Reading a nanobody interface on ribosomal protein bS20

The target is bS20, a protein of the small subunit of the bacterial ribosome. Its site is mostly helical, with arginines surrounding a group of hydrophobic side chains.

Target sequence: MPNHKSAEKRERQNKIRNAVNTSNRTRLRSQIRSLRSVIAAGNASEAQTVLSQTVSIIDKAVQKGVLHRNTAARHKARLTVRVNAIAAK

Starting nanobody, 125 residues: QVQLVESGGGSVQAGGSLRLSCAASGYTDGISIMGWFRQAPGKEREGVAALNTLFYDTYYADSVKGRFTVSLDNAKNTVYLQMNSLKPEDTALYYCAAALKDTEYWDDLSVYNYWGQGTQVTVSA

Predicted starting complex, target first:
Amino acid sequence: MPNHKSAEKRERQNKIRNAVNTSNRTRLRSQIRSLRSVIAAGNASEAQTVLSQTVSIIDKAVQKGVLHRNTAARHKARLTVRVNAIAAK
Amino acid sequence: QVQLVESGGGSVQAGGSLRLSCAASGYTDGISIMGWFRQAPGKEREGVAALNTLFYDTYYADSVKGRFTVSLDNAKNTVYLQMNSLKPEDTALYYCAAALKDTEYWDDLSVYNYWGQGTQVTVSA
Repeated sequence: MPNHKSAEKRERQNKIRNAVNTSNRTRLRSQIRSLRSVIAAGNASEAQTVLSQTVSIIDKAVQKGVLHRNTAARHKARLTVRVNAIAAK
Repeated sequence: QVQLVESGGGSVQAGGSLRLSCAASGYTDGISIMGWFRQAPGKEREGVAALNTLFYDTYYADSVKGRFTVSLDNAKNTVYLQMNSLKPEDTALYYCAAALKDTEYWDDLSVYNYWGQGTQVTVSA
């Protein structure tokens, strides 16, 4: 019954991948919240530092399949514009 | 599957406030956008406000900017619509909606995969 064993293995692997992806989305969401808090506070130096960390985490999320590349690029650009607007003041 | 349940509707006099809630259950990690729509009698359903659940961007119809605020409680998988300075023209059936794909077209009904039953808001002069 090779199809039975293969289906059982695929199901176990899918459950593990789903749990990891949920954890990865939660980490990304927390990082975005932190960056937005720093932006709201208006601290340009801190916002630039947290932006760099956030871009790294977004890029890792693409590598892990949590985000599509085009979606990630759009959001990185929007966050960068917001941070640069603070820094230009 | 995602299930959406609205609450918080009711009757209020003009100038008053209400807060709507939309509790999401099921596969909520897959939701990219939570939106609020409304439909007054004899009118088409229209977008009111929306929030990107991952990046926390918010969007508003011009008619509600400065009066309405959308927010998200991640722990409860609940999105809120705080409605201040209510006007009689805000009277409508308010719907919560969820989109699985991220999109800039937050007010396009066709991008939303799941809908709530709606909650009535009535604003008296």

All structures and binding outcomes here are computational estimates, and none has been measured. Numbering runs sequentially along each chain, not by an antibody scheme. Each step makes substitutions in the template, the best nanobody so far.

In terms of binding, are L54→I and F55→Y, both in CDR2, an improvement or a regression? Prediction: a large regression. In the template, L54 rests against target L28 and R29, and F55 against target I32, I58 and H75. The variant has no reliable pose. A hydroxyl may be unwelcome in those largely nonpolar surroundings, but the two substitutions are not separated.

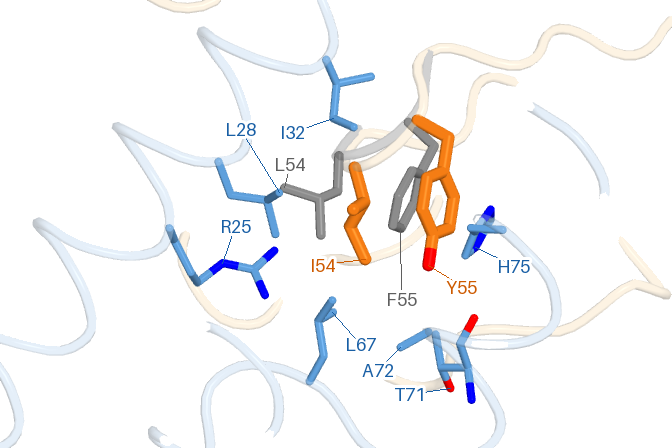
L54→I and F55→Y laid onto the template pose near target L28, I32 and H75, with old side chains gray, new ones orange and target residues blue. Here and below, any dashes link polar atoms that lie close in one sampled model; only those that persist from model to model count as bonds in the text.

True or false: with F55→Y and, in CDR3, D102→Y, the binder no longer binds as well as the template. Prediction: true, it binds far less well. D102 forms a salt bridge with target R74 and a hydrogen bond with H75. Tyrosine gives up that charge, and no convincing complex emerges.

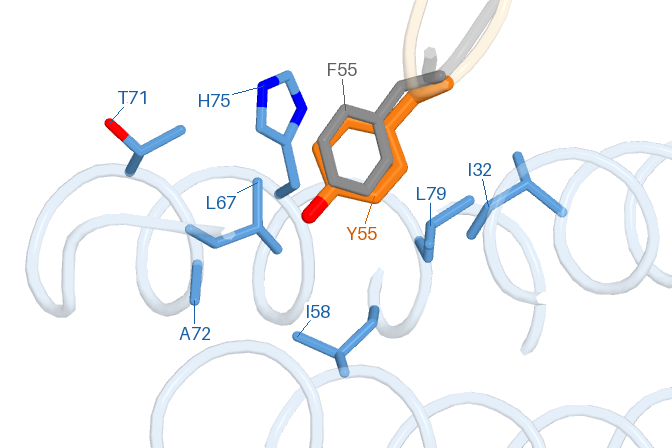
F55→Y laid onto the template pose near target I32, I58 and H75.

How does binding shift, if at all, with D29→N in CDR1, F55→H and D102→Y? Prediction: sharply downward. D29 hydrogen-bonds to target T22 and, through backbone, to R25. The new pose is uncertain, but removing two acids and making position 55 more polar plausibly suits this basic, partly hydrophobic site poorly.

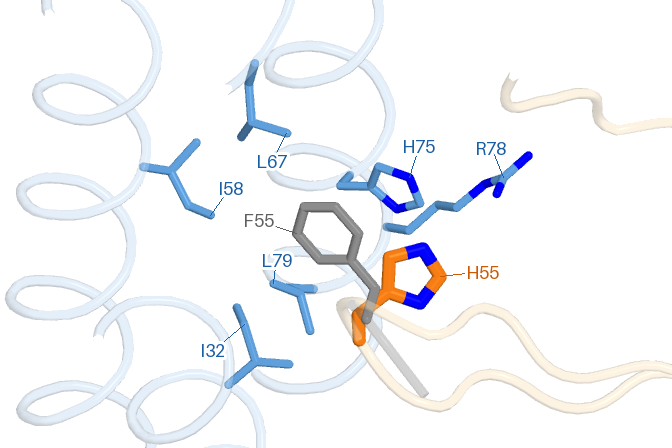
F55→H laid onto the template pose near target I32, I58 and H75.

Do L54→W, Y56→H and Y59→Q, all in CDR2, leave binding unchanged? Prediction: no, binding goes down. The template's Y56 lies against target R29 and R36 and hydrogen-bonds to R33, while Y59 only grazes R78. Tryptophan may be too bulky at 54, though there is no dependable pose to confirm it.

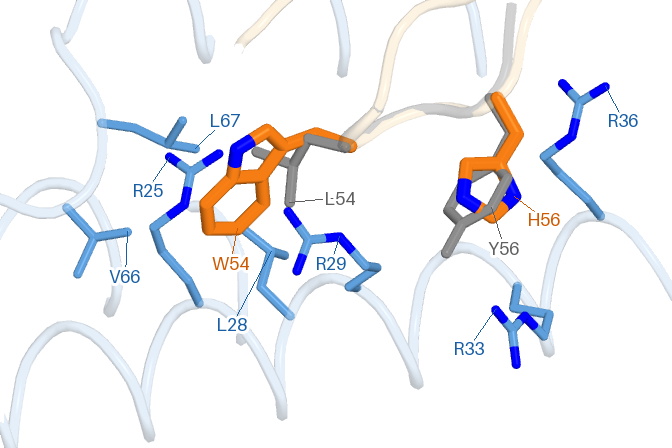
L54→W and Y56→H laid onto the template pose near target L28, R29 and R36.

Are D29→E, F55→V and D57→Q an improvement or a regression? Prediction: neither, they perform on par. The binder shifts, and V55 meets target L67 and H75. Q57 trades salt bridges with target R78 and R82 for a hydrogen bond to R78, while E29 stays near target T22 and R25. New contacts, including one from S32 to target R25, may offset the losses. The template stays.

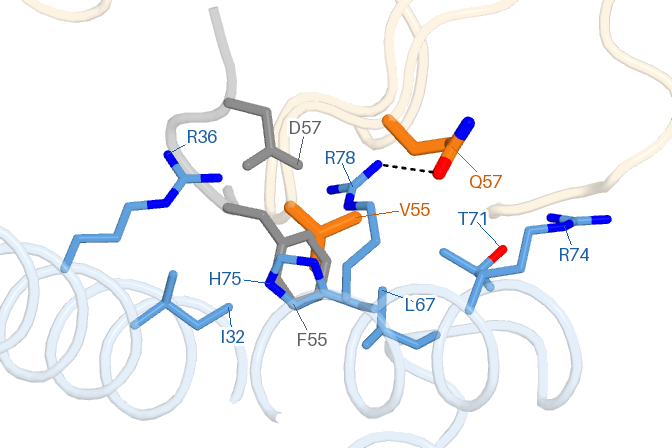
F55→V and D57→Q near target L67, H75 and R78.

True or false: with I31→Y in CDR1, L54→I and F55→S, the binder no longer binds as well. Prediction: true, it binds less well. I31 only brushes target R25, whereas F55 fills space beside target I32 and I58 that a small, polar serine probably cannot. The model finds no trustworthy placement.

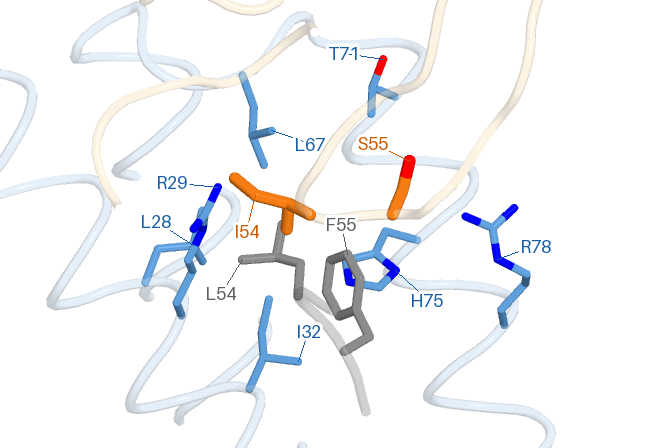
L54→I and F55→S near target L28, R29 and I32.

How does binding shift with L54→Q, D57→H and, in CDR3, E104→D? Prediction: strongly upward. Q54 keeps contact with target L28 and adds a hydrogen bond to the backbone of R25. H57 lies against target R78 in place of the old salt bridges. Where E104 hardly reached R78, the shorter D104 pairs with both target R74 and R78, and F55 now touches L28 too. Better placed charge may help, though credit cannot be divided. All three enter the template.

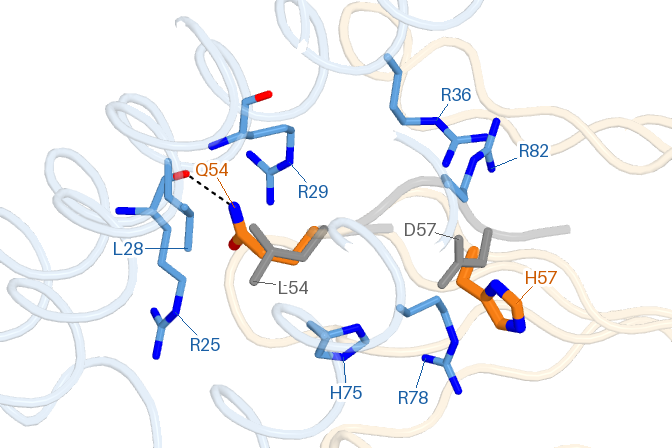
L54→Q and D57→H near target R25, L28 and R78.

Do G30→S in CDR1 and Q54→I leave binding unchanged? Prediction: no, binding goes up. I54 gives up glutamine's hydrogen bond and packs against target L28 and R29, while S30 skims target R25. The binder's D29 leaves target T22 for a salt bridge with R29, which also gains backbone hydrogen bonds from D29 and I31. Both substitutions are kept. Isoleucine is evidently acceptable at 54, which casts suspicion on its earlier companions, especially those at 55.

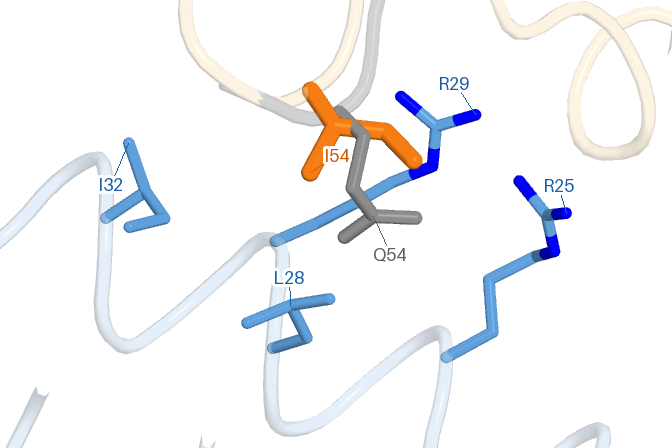
Q54→I near target L28 and R29.

Are D29→V, Y56→L and Y59→G an improvement or a regression? Prediction: a large regression. V29 touches target T22 and R25 but cannot maintain the salt bridge to R29. L56 still meets target R36 and adds R33, while G59 loses a faint contact with R78. The missing charge is a plausible cause, though not an isolated one.

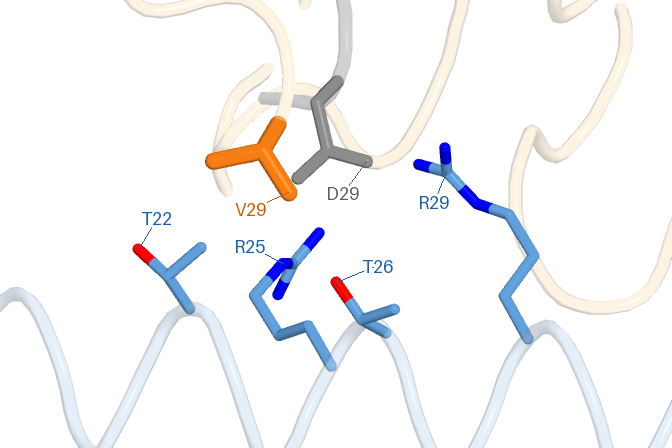
D29→V near target T22, R25 and R29.

True or false: with S32→Y in CDR1, Y59→R and, in CDR3, Y105→D, the binder no longer binds as well. Prediction: false, it binds better now. S32 scarcely reached target R25, but Y32 lies against it and hydrogen-bonds to the backbone of target V66. That may outweigh placing R59 near the like charge of target R78 and losing the salt bridge from D104 to R78. Position 105 has no steady contact before or after. All three are carried forward.

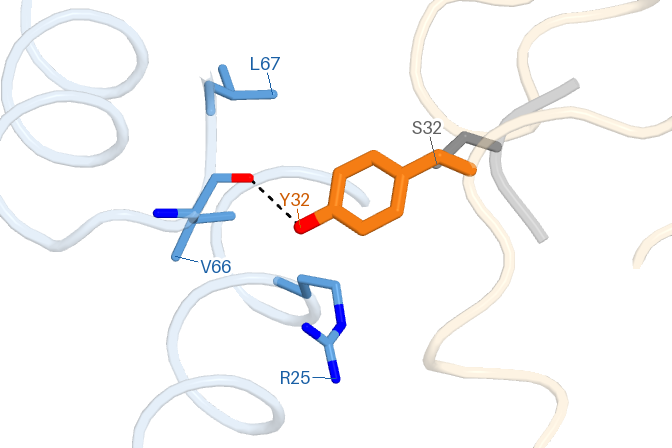
S32→Y near target R25 and V66.

How does binding shift with I54→W, Y56→F and R59→Q? Prediction: steeply downward. W54 spreads across target R25, L28, V66 and L67, F56 gains neighbours beyond target R36, and Q59 removes the like-charge pairing. Yet the binder moves, and D29 and I31 lose their bonds to target R29. Extra packing apparently does not repay that loss.

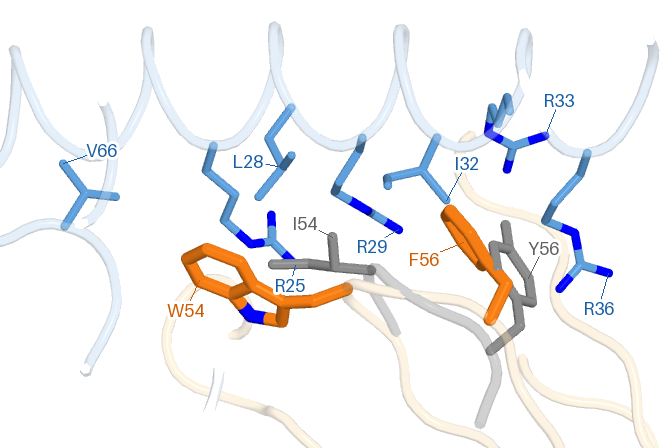
I54→W and Y56→F near target L28, R29 and R36.

Do S30→D, I31→F and, in CDR2, N52→L leave binding unchanged? Prediction: no, binding drops greatly. In the template, I31 makes a backbone hydrogen bond with target R29, while S30 and N52 only graze target R25 and H75, respectively. No reliable pose results, and these contacts do not explain why. Altered loop shape is one possibility.

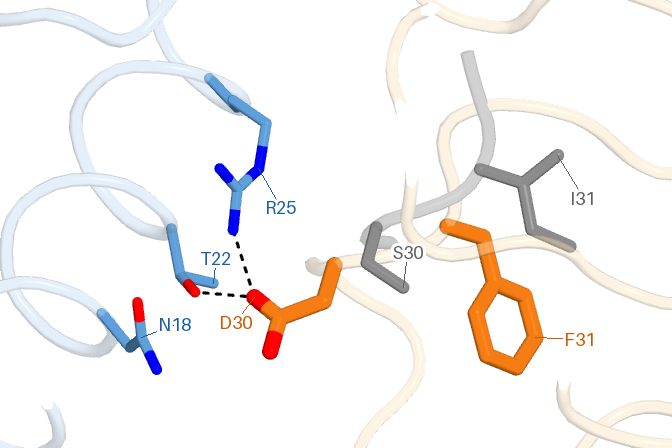
S30→D and I31→F near target T22 and R25.

Are F55→Y, H57→D and D102→S an improvement or a regression? Prediction: a large regression. F55 now sits among target L28, I32, I58, L67, H75 and L79, a difficult place to satisfy a hydroxyl. H57 rests on target R78, and D102 hydrogen-bonds to target T71 and H75. All three contacts are disturbed, and the variant cannot be placed with confidence.

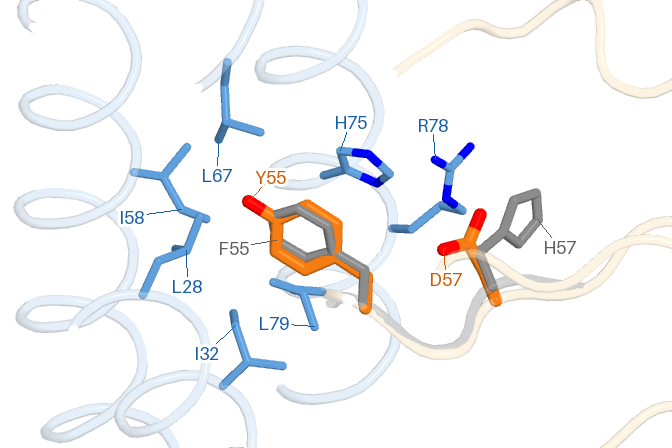
F55→Y and H57→D laid onto the template pose near target I32, H75 and R78.

True or false: with S30→G, H57→D and D104→E, the binder no longer binds as well. Prediction: true, it binds much less well. Each restores a starting residue, and the pose becomes uncertain. Glutamate keeps the charge that D104 offers target R74, so reach may matter, as may the loss of H57's packing on target R78.

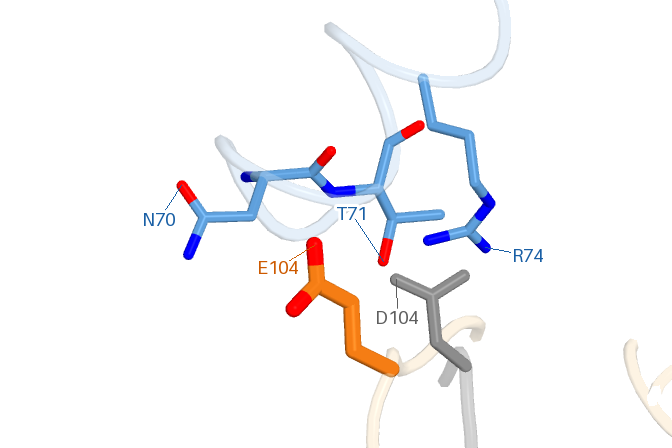
D104→E near target N70, T71 and R74.

How does binding shift with D29→T, Y32→V and F55→Y? Prediction: far downward. Threonine cannot reproduce the template's salt bridges from D29 to target R25 and R29, and valine lacks the hydroxyl that bonds to target V66. With position 55 also changed and no credible pose, the blame cannot be assigned.

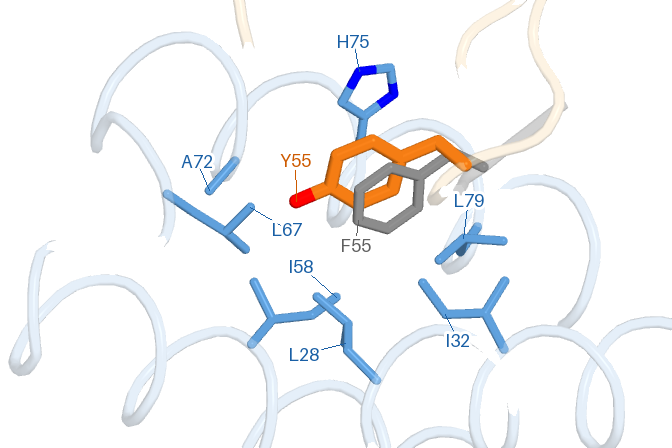
F55→Y near target L28, I32, I58 and L79.

Do T53→L and I54→F, both in CDR2, leave binding unchanged? Prediction: no, binding falls sharply. T53 holds target R29 through backbone and side-chain hydrogen bonds, and leucine has no hydroxyl to offer. Phenylalanine may also crowd target L28 and R29. The model settles on no clear pose.

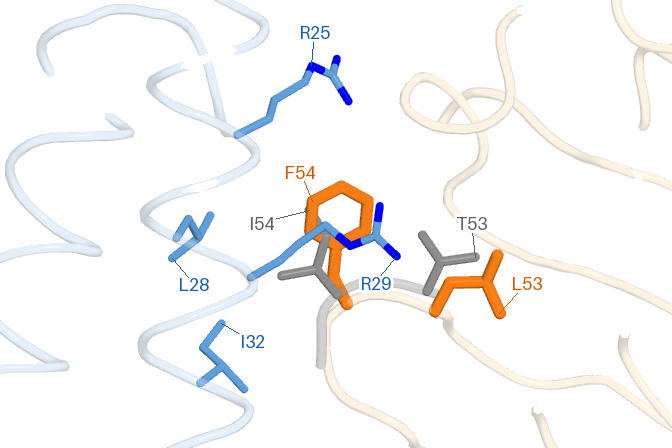
T53→L and I54→F near target L28 and R29.

The best design carries G30→S, S32→Y, L54→I, D57→H, Y59→R, E104→D and Y105→D. It is predicted to bind far better than the start, with a confidently modelled interface.

Final sequence: QVQLVESGGGSVQAGGSLRLSCAASGYTDSIYIMGWFRQAPGKEREGVAALNTIFYHTRYADSVKGRFTVSLDNAKNTVYLQMNSLKPEDTALYYCAAALKDTDDWDDLSVYNYWGQGTQVTVSA

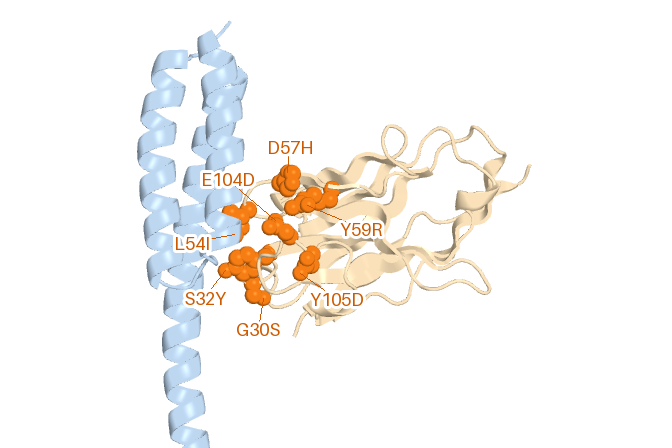
The final complex, with the target pale blue, the binder pale orange and side chains that differ from the start as orange spheres.

The predictions favor a hydrophobic centre ringed by partners for the target's arginines. At the centre, binder F55 fills the patch around target L28, I32, I58, L67 and L79, with a medium-sized residue such as isoleucine at 54. Around it, D29 pairs with target R25 and R29, T53 and the backbone of I31 hydrogen-bond to R29, and Y32 reaches R25 and V66. Y56 and H57 lie against target R36 and R78, D102 bonds to T71 and H75, and D104 pairs with R74.

The predictions disfavor variants with polar side chains at 55, aromatic rings at 54 or no acid at 29 or 102. Since substitutions always come in groups, these are trends rather than isolated effects.